Designing a minibinder for a DUF1998 domain-containing protein

An arginine sits among tyrosines and phenylalanines on the strands of the target, a DUF1998 domain-containing protein from Bacillota. A 67-residue minibinder pairs its own strands with the target's and lays a helix across this patch. All structures and effects on binding here are computed, not measured, and may be mistaken.

Target sequence: MTPLEETRWYPAYEVRGEGIFIEFEQSDIDKWIRDNPAVIERAKRISDNYSTSFIGKNHPRTITPKFIMLHTLSHLLISQLSFECGYSIASLSERLYCSEESDGKTMAGIFIYTASGDSEGTLGGLVRQGRPDAFPQILKKAISHAQTCSNDPVCIMSKGQGRDSLNLAACHACGLLPETCCEERNAFLDRGLVIGTYDNKEIGFWRDML

Starting binder: DDEYEEHKLDNGITVRVVGDTSFFFPIRDDDDEDERRAADLASLKELASGEGYASIKKIGDNVYIKV

Predicted complex (target, then binder):
Amino acid sequence: MTPLEETRWYPAYEVRGEGIFIEFEQSDIDKWIRDNPAVIERAKRISDNYSTSFIGKNHPRTITPKFIMLHTLSHLLISQLSFECGYSIASLSERLYCSEESDGKTMAGIFIYTASGDSEGTLGGLVRQGRPDAFPQILKKAISHAQTCSNDPVCIMSKGQGRDSLNLAACHACGLLPETCCEERNAFLDRGLVIGTYDNKEIGFWRDML
Amino acid sequence: DDEYEEHKLDNGITVRVVGDTSFFFPIRDDDDEDERRAADLASLKELASGEGYASIKKIGDNVYIKV
Repeated sequence: MTPLEETRWYPAYEVRGEGIFIEFEQSDIDKWIRDNPAVIERAKRISDNYSTSFIGKNHPRTITPKFIMLHTLSHLLISQLSFECGYSIASLSERLYCSEESDGKTMAGIFIYTASGDSEGTLGGLVRQGRPDAFPQILKKAISHAQTCSNDPVCIMSKGQGRDSLNLAACHACGLLPETCCEERNAFLDRGLVIGTYDNKEIGFWRDML
Repeated sequence: DDEYEEHKLDNGITVRVVGDTSFFFPIRDDDDEDERRAADLASLKELASGEGYASIKKIGDNVYIKV
């Protein structure tokens, strides 16, 4: 057996806990982008700002409308789940499964989880919120709350805010989480792709749930 | 029942719960992040629905994952 054959094993770490996995149909995302080319312009603004940042110059990355929408939804769900479940918001974490078609694999999912170490009473709470009799309401409330931010219209109309101007409609009052929750350092966020903007409501992926 | 539950919303989103178990997350590496995330996803799908296929190997104190 050669060392190269063993390099297909990835070093990993173990987390004991519970979570909610949300998977999208890629065709629905493709249709959203196809029908609403303005979402590409919003993602390009973020991607352009990233490419000129220190991190972006050293670690090139294209930031897509798909990624921004999934990431923003993840933050909105974590906020709503924390409120409904009674978990400390810092005990919830996101894991994003997002790929481009050019990579040969398509991933479109969000995993929201907590690690064990909370009281026994809190471990069952997150799973309960993922059930059919609870999760649709959690999602609806998260999307409904995303319609406004106390810093609107400044927030919803923003052309760049946060670190390196990597967010559009996301600020401390609406879209940011503690750093322990977020895989992406609170960057690449935009409620506009979730619920639409004042002058372009149709670009919101979730506009019809309202 | 409560540990592994799957349902679809009217908008085509699939929701699955995963309860009281071990998740195995690859350590991040910019060079092969997509491959590592795909292995991660396969492991999660195995836990959530049995649809994914992943292998876990422990060598000493270290853990490894493969699809």

Each trial alters the running best, initially the starting binder, and is compared with it. Replaced residues are always the binder's, and the partners they touch are the target's.

Q: What do Glu5→Ala, Val17→Ala and Leu41→Met do? Glu5 rests on target Pro132, Val17 on Val127 and Gly130, and the helix residue Leu41 on Phe21, Tyr97 and Met107.

A: Predicted binding is about the same, and the running best stays. Ala5 only grazes Pro132, but Ala17 and Met41 keep the old partners, which may explain the tolerance.

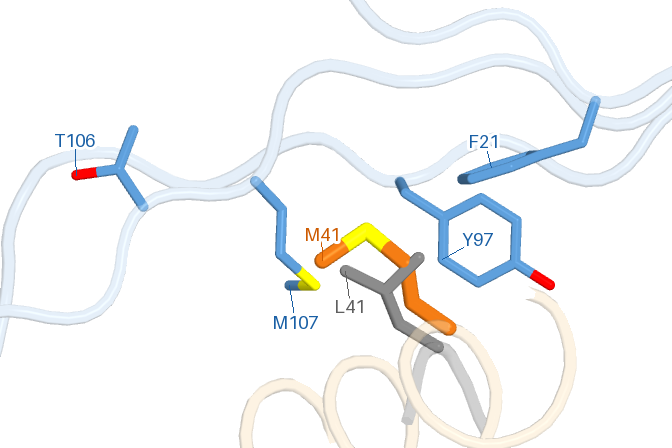
Leu41→Met near target Phe21, Tyr97 and Met107, with the old side chain gray, the new one orange and target residues blue. These views use one predicted model apiece and draw its polar contacts as dashes; the discussion ignores those that don't recur across predictions.

Q: What about Phe25→Val with Ser49→Glu? Phe25, on the third strand, lies against target Tyr13, Val15, Arg95, Phe111 and Tyr113, while Ser49 has no lasting contact.

A: The design is predicted to bind far worse. Val25 keeps the backbone hydrogen bond to Tyr13 but packs only against Arg95. Glu49 makes no steady contact, so the emptied aromatic pocket is the likelier cause.

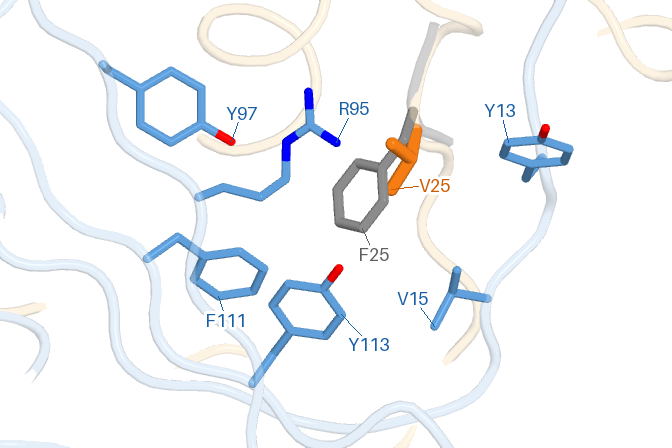
Phe25→Val among target Tyr13, Val15, Arg95, Phe111 and Tyr113.

Q: How do Glu5→Leu, Pro26→Thr and Val67→Gln fare? Glu5 touches target Pro132, Pro26 skims Tyr10 through Tyr13 and Arg95, and the terminal Val67 has no steady partner.

A: This scores above the running best, and all three carry forward. Leu5 adds target Arg131, Thr26 makes a backbone hydrogen bond with Arg95, and Gln67 pairs its backbone with Arg8 while packing against Arg8 and Tyr10. Any of these could contribute.

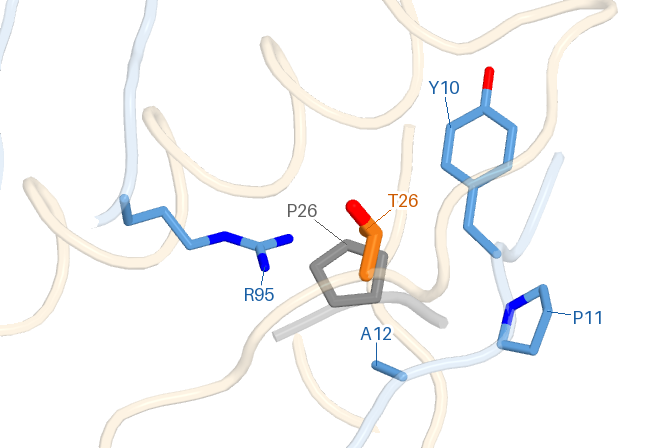
Pro26→Thr beside target Tyr10, Pro11, Ala12 and Arg95.

Q: What follows from Thr21→Asp, Phe24→Tyr and Thr26→Lys? Along the third strand, Thr21 pairs with target Gly17, Phe24 leans on Glu14, and Thr26 bonds to Arg95.

A: Predicted binding is far worse. Those contacts survive, Tyr24 adds a hydrogen bond to Glu14, and Lys26 reaches Tyr10. Binder Asp30 and Asp32 lose links to target His59 and Arg8, but the contacts do not readily explain so large a fall.

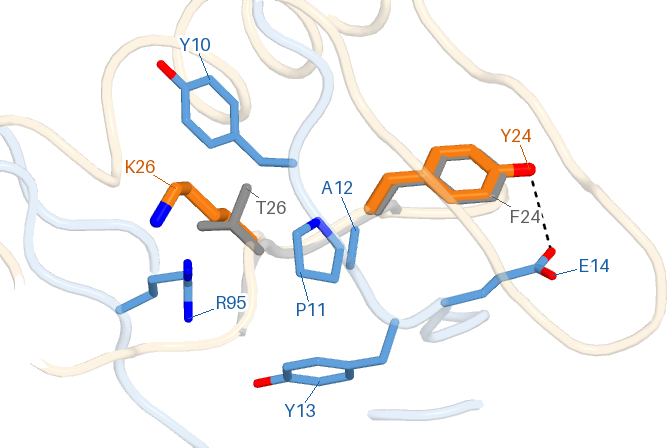
Thr26→Lys and Phe24→Tyr near target Tyr10, Glu14 and Arg95.

Q: What happens with Glu35→Gln, Arg36→Phe and Tyr64→Glu? In the helix, Glu35 brushes target Tyr10 and Arg36 lies on Tyr10 and Pro11. On the last strand, Tyr64 covers Trp9, Tyr10 and Pro11.

A: The variant scores far below the running best. Gln35 remains marginal and Phe36 keeps the packing, but Glu64 retains only Trp9, and binder Gln67 loses its backbone pairing. A carboxylate is probably a poor cover for these rings.

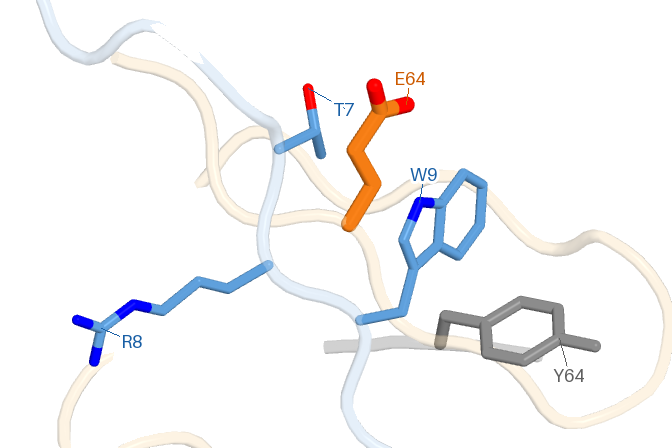
Tyr64→Glu near target Thr7, Arg8 and Trp9, with the old binder laid onto the new pose.

Q: How about Phe24→Tyr, Phe25→Gly and Ile65→Ser? Phe24 touches target Glu14, Phe25 fills the aromatic pocket, and Ile65 pairs with Tyr10 and rests on Ala12.

A: This is predicted to bind far worse, with no reliable placement of the binder, so new contacts cannot be read. Losing hydrophobic side chains from separate strands plausibly undermines both packing and fold.

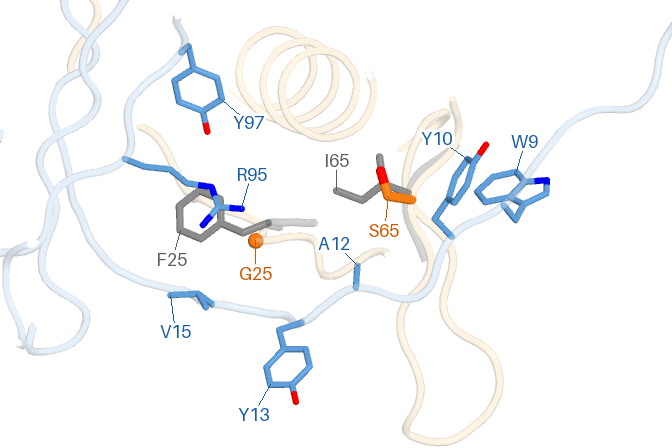
Phe25→Gly and Ile65→Ser with target Tyr10, Ala12, Tyr13, Val15 and Arg95.

Q: What comes of Leu9→Pro, Thr14→Asn and Lys66→Met? Leu9, on the first strand, touches target Phe135, Thr14 pairs with Glu23, and Lys66 lies on Thr7 and Trp9.

A: It scores below the running best. Asn14 keeps its pairing, but Pro9 loses contact, and binder Leu5 and His7 leave target Arg131. Met66 meets Tyr10 and Ala12, previously the partners of Ile65. Proline may distort the first strand, while the last appears to slip.

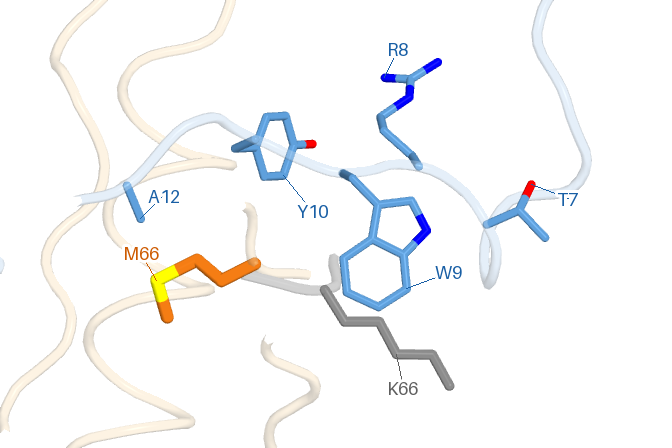
Lys66→Met near target Thr7, Trp9, Tyr10 and Ala12.

Q: What is the effect of Asn11→Val, Phe23→Tyr and Lys57→Glu? The loop residue Asn11 grazes target Trp206, Phe23 nestles among Val15, Gly17, Glu18, Phe111 and Tyr113, and Lys57 rests on Trp9.

A: The design is predicted to bind worse. Val11 packs against Phe205 and Trp206, but Glu57 leaves Trp9. Tyr23 hydrogen-bonds to the backbone of Gly17 and Gly19 while losing packing on Val15 and Tyr113, so its hydroxyl may displace the ring.

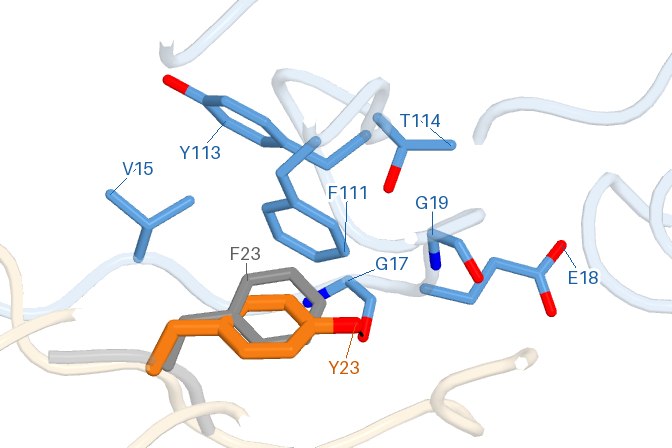
Phe23→Tyr among target Val15, Gly17, Gly19, Phe111 and Tyr113.

Q: Where do Glu3→Arg and Leu41→Ile lead? Glu3, near the binder's start, hardly reaches target Val127, and Leu41 sits on Phe21, Tyr97 and Met107.

A: Predicted binding is better, and both join the running best. Arg3 has no steady partner, Ile41 keeps the same ones, and binder Lys45 gains target Phe21 as other packing is lost. The contacts offer no clear explanation.

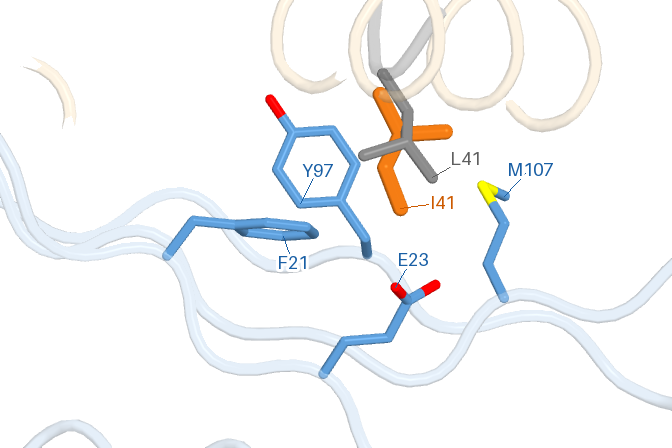
Leu41→Ile against target Phe21, Tyr97 and Met107.

Q: How does the binder take Val18→Ser, Thr21→Asn and Phe25→Leu? Val18, on the second strand, pairs with target Gly19 and touches Phe111. Thr21 pairs with Gly17, and Phe25 occupies its pocket.

A: The result scores below the running best. Asn21 keeps its pairing, but Ser18 leaves Phe111 and pairs with target Phe21, suggesting a shifted strand. Leu25 retains the pocket contacts except Val15, and may fill the space less fully than a ring.

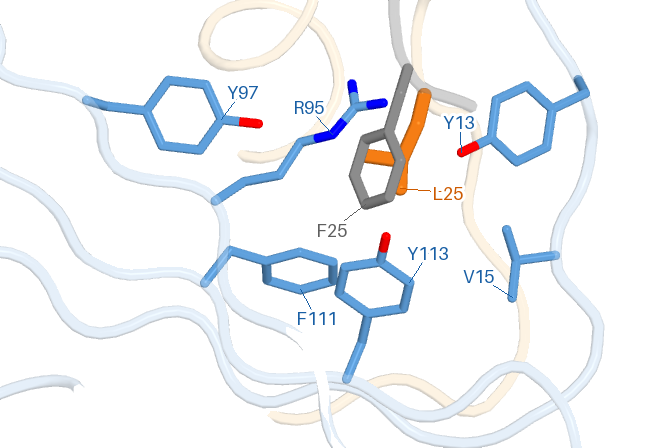
Phe25→Leu among target Tyr13, Val15, Arg95, Phe111 and Tyr113.

Q: What do Ile13→Leu, Arg36→Leu and Arg37→Phe bring? Ile13 touches target Phe24 and Trp206, and Arg36 touches Tyr10 and Pro11. Arg37 lies along Arg95, Tyr97 and Met107, bonds to the Leu96 backbone and forms a salt bridge with Glu183.

A: This is predicted to bind far worse. Leu13 adds Ile22, Leu36 loses its packing, and Phe37 lies on Phe21, Tyr97 and Met107. A phenyl ring cannot make arginine's polar links, which probably help position the helix.

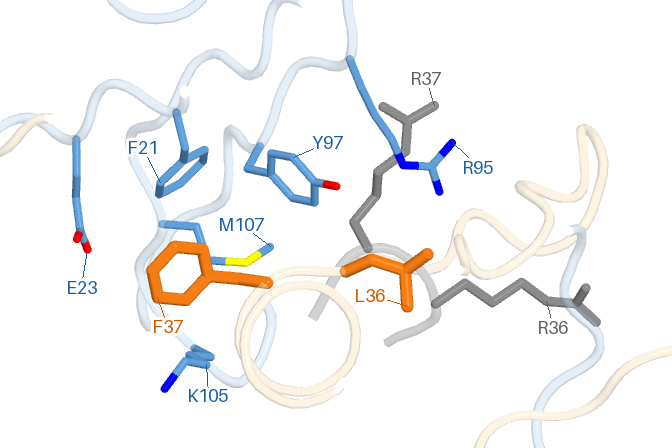
Arg37→Phe and Arg36→Leu near target Phe21, Arg95, Tyr97 and Met107, with the old binder laid onto the new pose.

Q: What results from Leu5→Tyr, Arg16→Tyr and Thr21→Ser? Leu5 rests on target Arg131 and Pro132. Arg16 pairs with and packs on Phe21 and forms a salt bridge with Glu23, while Thr21 pairs with Gly17.

A: It scores above the running best, so all three are kept. Tyr5 packs against Gly130 and Arg131 and hydrogen-bonds to the backbone of Val127 and Arg131. Tyr16 holds Phe21 without the salt bridge, and Ser21 keeps its pairing. The bonds from Tyr5 are a plausible gain, though not tested alone.

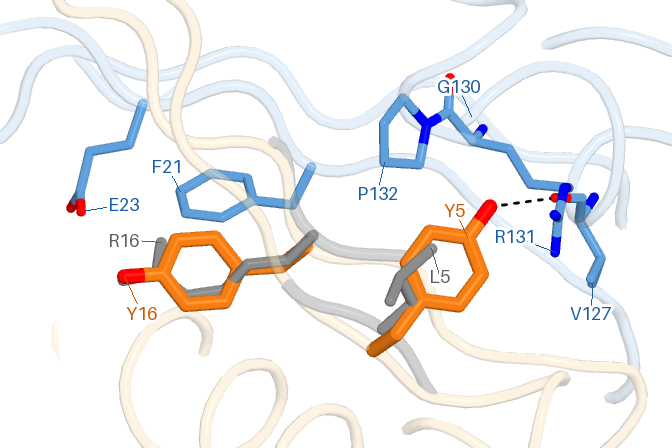
Arg16→Tyr and Leu5→Tyr with target Phe21, Glu23, Val127, Gly130 and Arg131.

Q: What about Ser22→Phe, Asp34→Leu and Leu44→Phe? Ser22, on the third strand, hydrogen-bonds to target Glu14, while in the helix Asp34 touches Met107 and Leu44 touches Phe111.

A: Predicted binding is worse. Leu34 meets Asp103 through Lys105, and Phe44 adds Phe21 and Tyr97. Phe22 takes over the pocket and backbone bond of binder Phe23, so the strand seems to slide by one residue, perhaps at a cost to the fold.

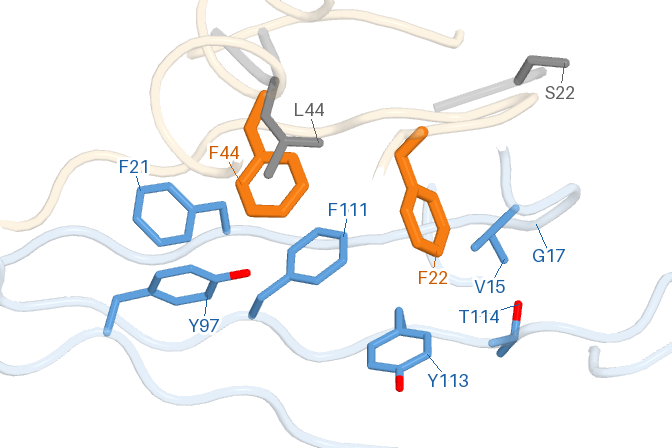
Ser22→Phe and Leu44→Phe near target Val15, Phe21, Tyr97 and Phe111, with the old binder laid onto the new pose.

Q: What if Ser22→Phe comes with Val15→Ile? Ser22 bonds to target Glu14, and binder Val15, on the second strand, touches Phe135.

A: The pair scores below the running best. Ile15 adds target Ile22, and Phe22 again displaces binder Phe23. The same slip with a different companion points toward Phe22 as its cause.

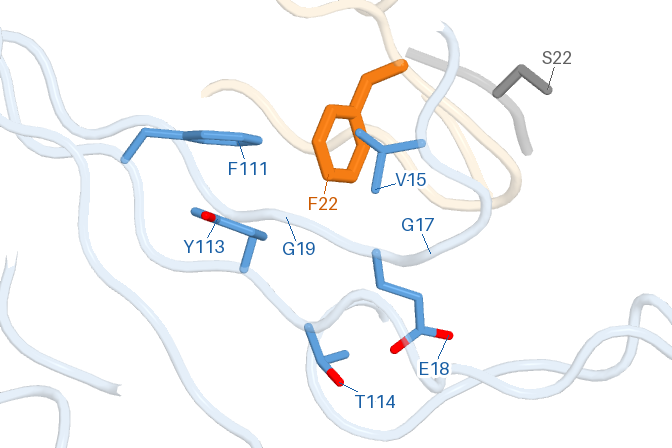
Ser22→Phe near target Val15, Gly17, Phe111 and Tyr113, with the old binder laid onto the new pose.

Q: And Val15→Ile and Ser22→Phe together with Ser55→Ala? The first two positions meet target Phe135 and Glu14, and the loop residue Ser55 skims Trp9.

A: This too is predicted to bind worse than the running best. Ala55 still only skims Trp9, and the strand slips as before, probably for the same reason.

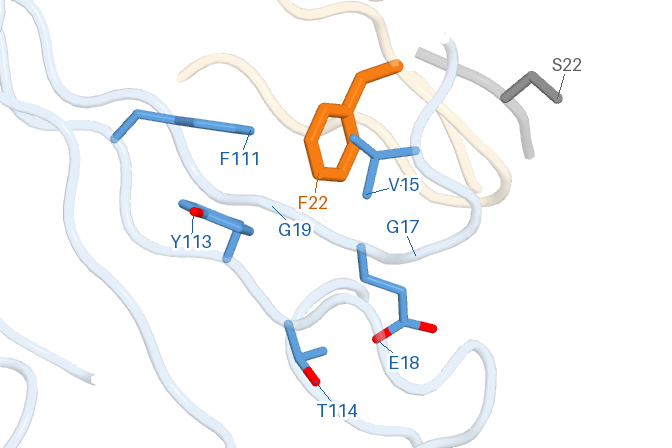
Ser22→Phe beside target Val15, Glu18, Phe111 and Tyr113, with the old binder laid onto the new pose.

Q: How do Phe23→Tyr, Asp31→Ile and Leu44→Phe turn out? Phe23 sits between target Val15, Phe111 and Tyr113, the loop residue Asp31 has no steady partner, and Leu44 touches Phe111.

A: They score far below the running best. Ile31 finds no partner and Phe44 adds Phe21 and Tyr97, but Tyr23 again loses packing on Val15 and Tyr113. Binder Val18 also comes off Phe111, suggesting that the larger side chains crowd this region.

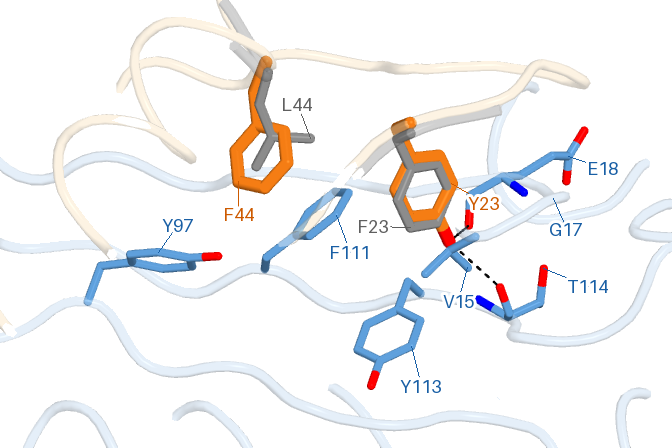
Phe23→Tyr and Leu44→Phe near target Val15, Tyr97, Phe111 and Tyr113.

Q: What do Thr14→Asn and Ile65→Leu change? Thr14 pairs with target Glu23, and Ile65 pairs with Tyr10 and touches Ala12.

A: The design is predicted to bind worse. Both positions keep their contacts, though binder Lys58 loses its salt bridge to Glu14 and Val63 its packing on Ala12. Both replacements remove beta branching, which may make the strands less stable.

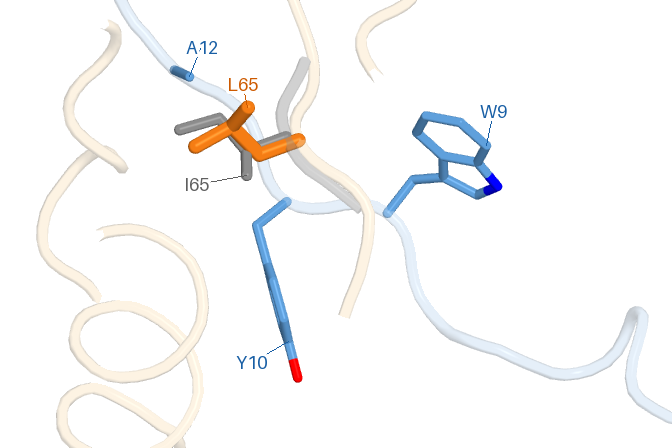
Ile65→Leu beside target Trp9, Tyr10 and Ala12.

Q: What happens with Tyr16→Thr, Ile27→Val and Arg36→Asn? Tyr16 lies on target Phe21, the loop residue Ile27 on Pro11 and Ala12, and Arg36 on Tyr10 and Pro11.

A: This scores below the running best. Thr16 and Val27 keep their partners, while Asn36 loses Pro11. All three side chains shrink, so they probably cover less of the target.

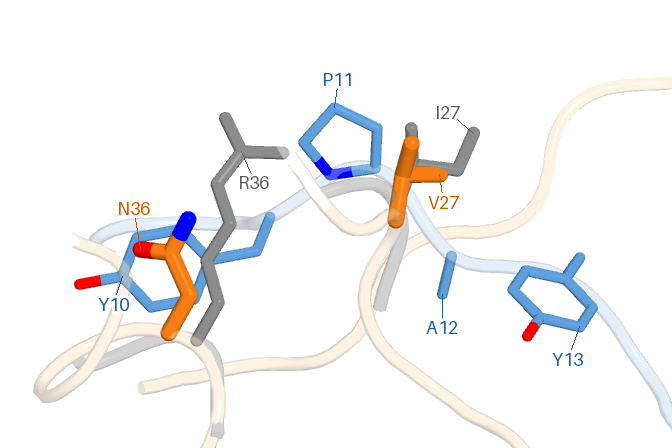
Ile27→Val and Arg36→Asn near target Tyr10, Pro11 and Ala12.

The best design overall comes from the twelfth trial and is predicted to bind far better than the start. It carries Glu3→Arg, Glu5→Tyr, Arg16→Tyr, Thr21→Ser, Pro26→Thr, Leu41→Ile and Val67→Gln, and its interface is modelled with confidence.

Final binder: DDRYYEHKLDNGITVYVVGDSSFFFTIRDDDDEDERRAADIASLKELASGEGYASIKKIGDNVYIKQ

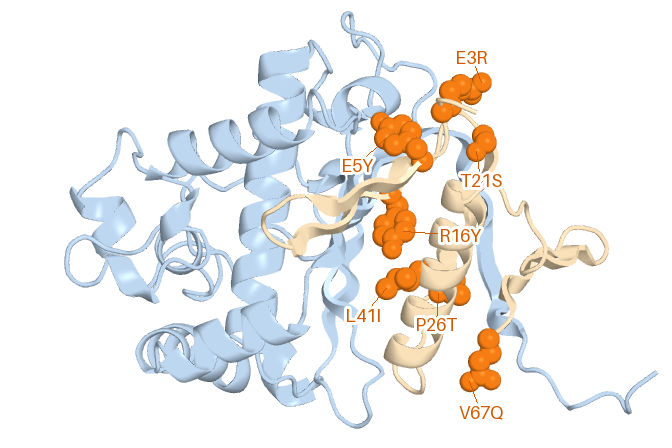
The whole final complex, with the target pale blue, the binder pale orange and side chains that differ from the start as orange spheres.

The predictions favor a binder that pairs its strands with the target's from Arg8 to Glu23 and sets phenylalanines at binder positions 23 and 25 against target Val15, Phe111 and Tyr113. In the binder's helix they favor a long side chain like Arg36 over target Tyr10 and Pro11, Arg37 reaching target Glu183, and an aliphatic residue at 41 on target Phe21, Tyr97 and Met107. Tyrosines suit binder position 5 by the backbone of target Val127 and Arg131, position 16 on target Phe21, and position 64 over target Trp9 to Pro11. Threonine at 26 and glutamine at 67 accompany added backbone bonds.

Because replacements come in groups, individual blame is uncertain. Still, the predictions argue against a smaller residue at binder position 25, tyrosine at 23, phenylalanine at 22 or 37, proline at 9, glutamate at 64, and the loss of beta branching at 14 and 65.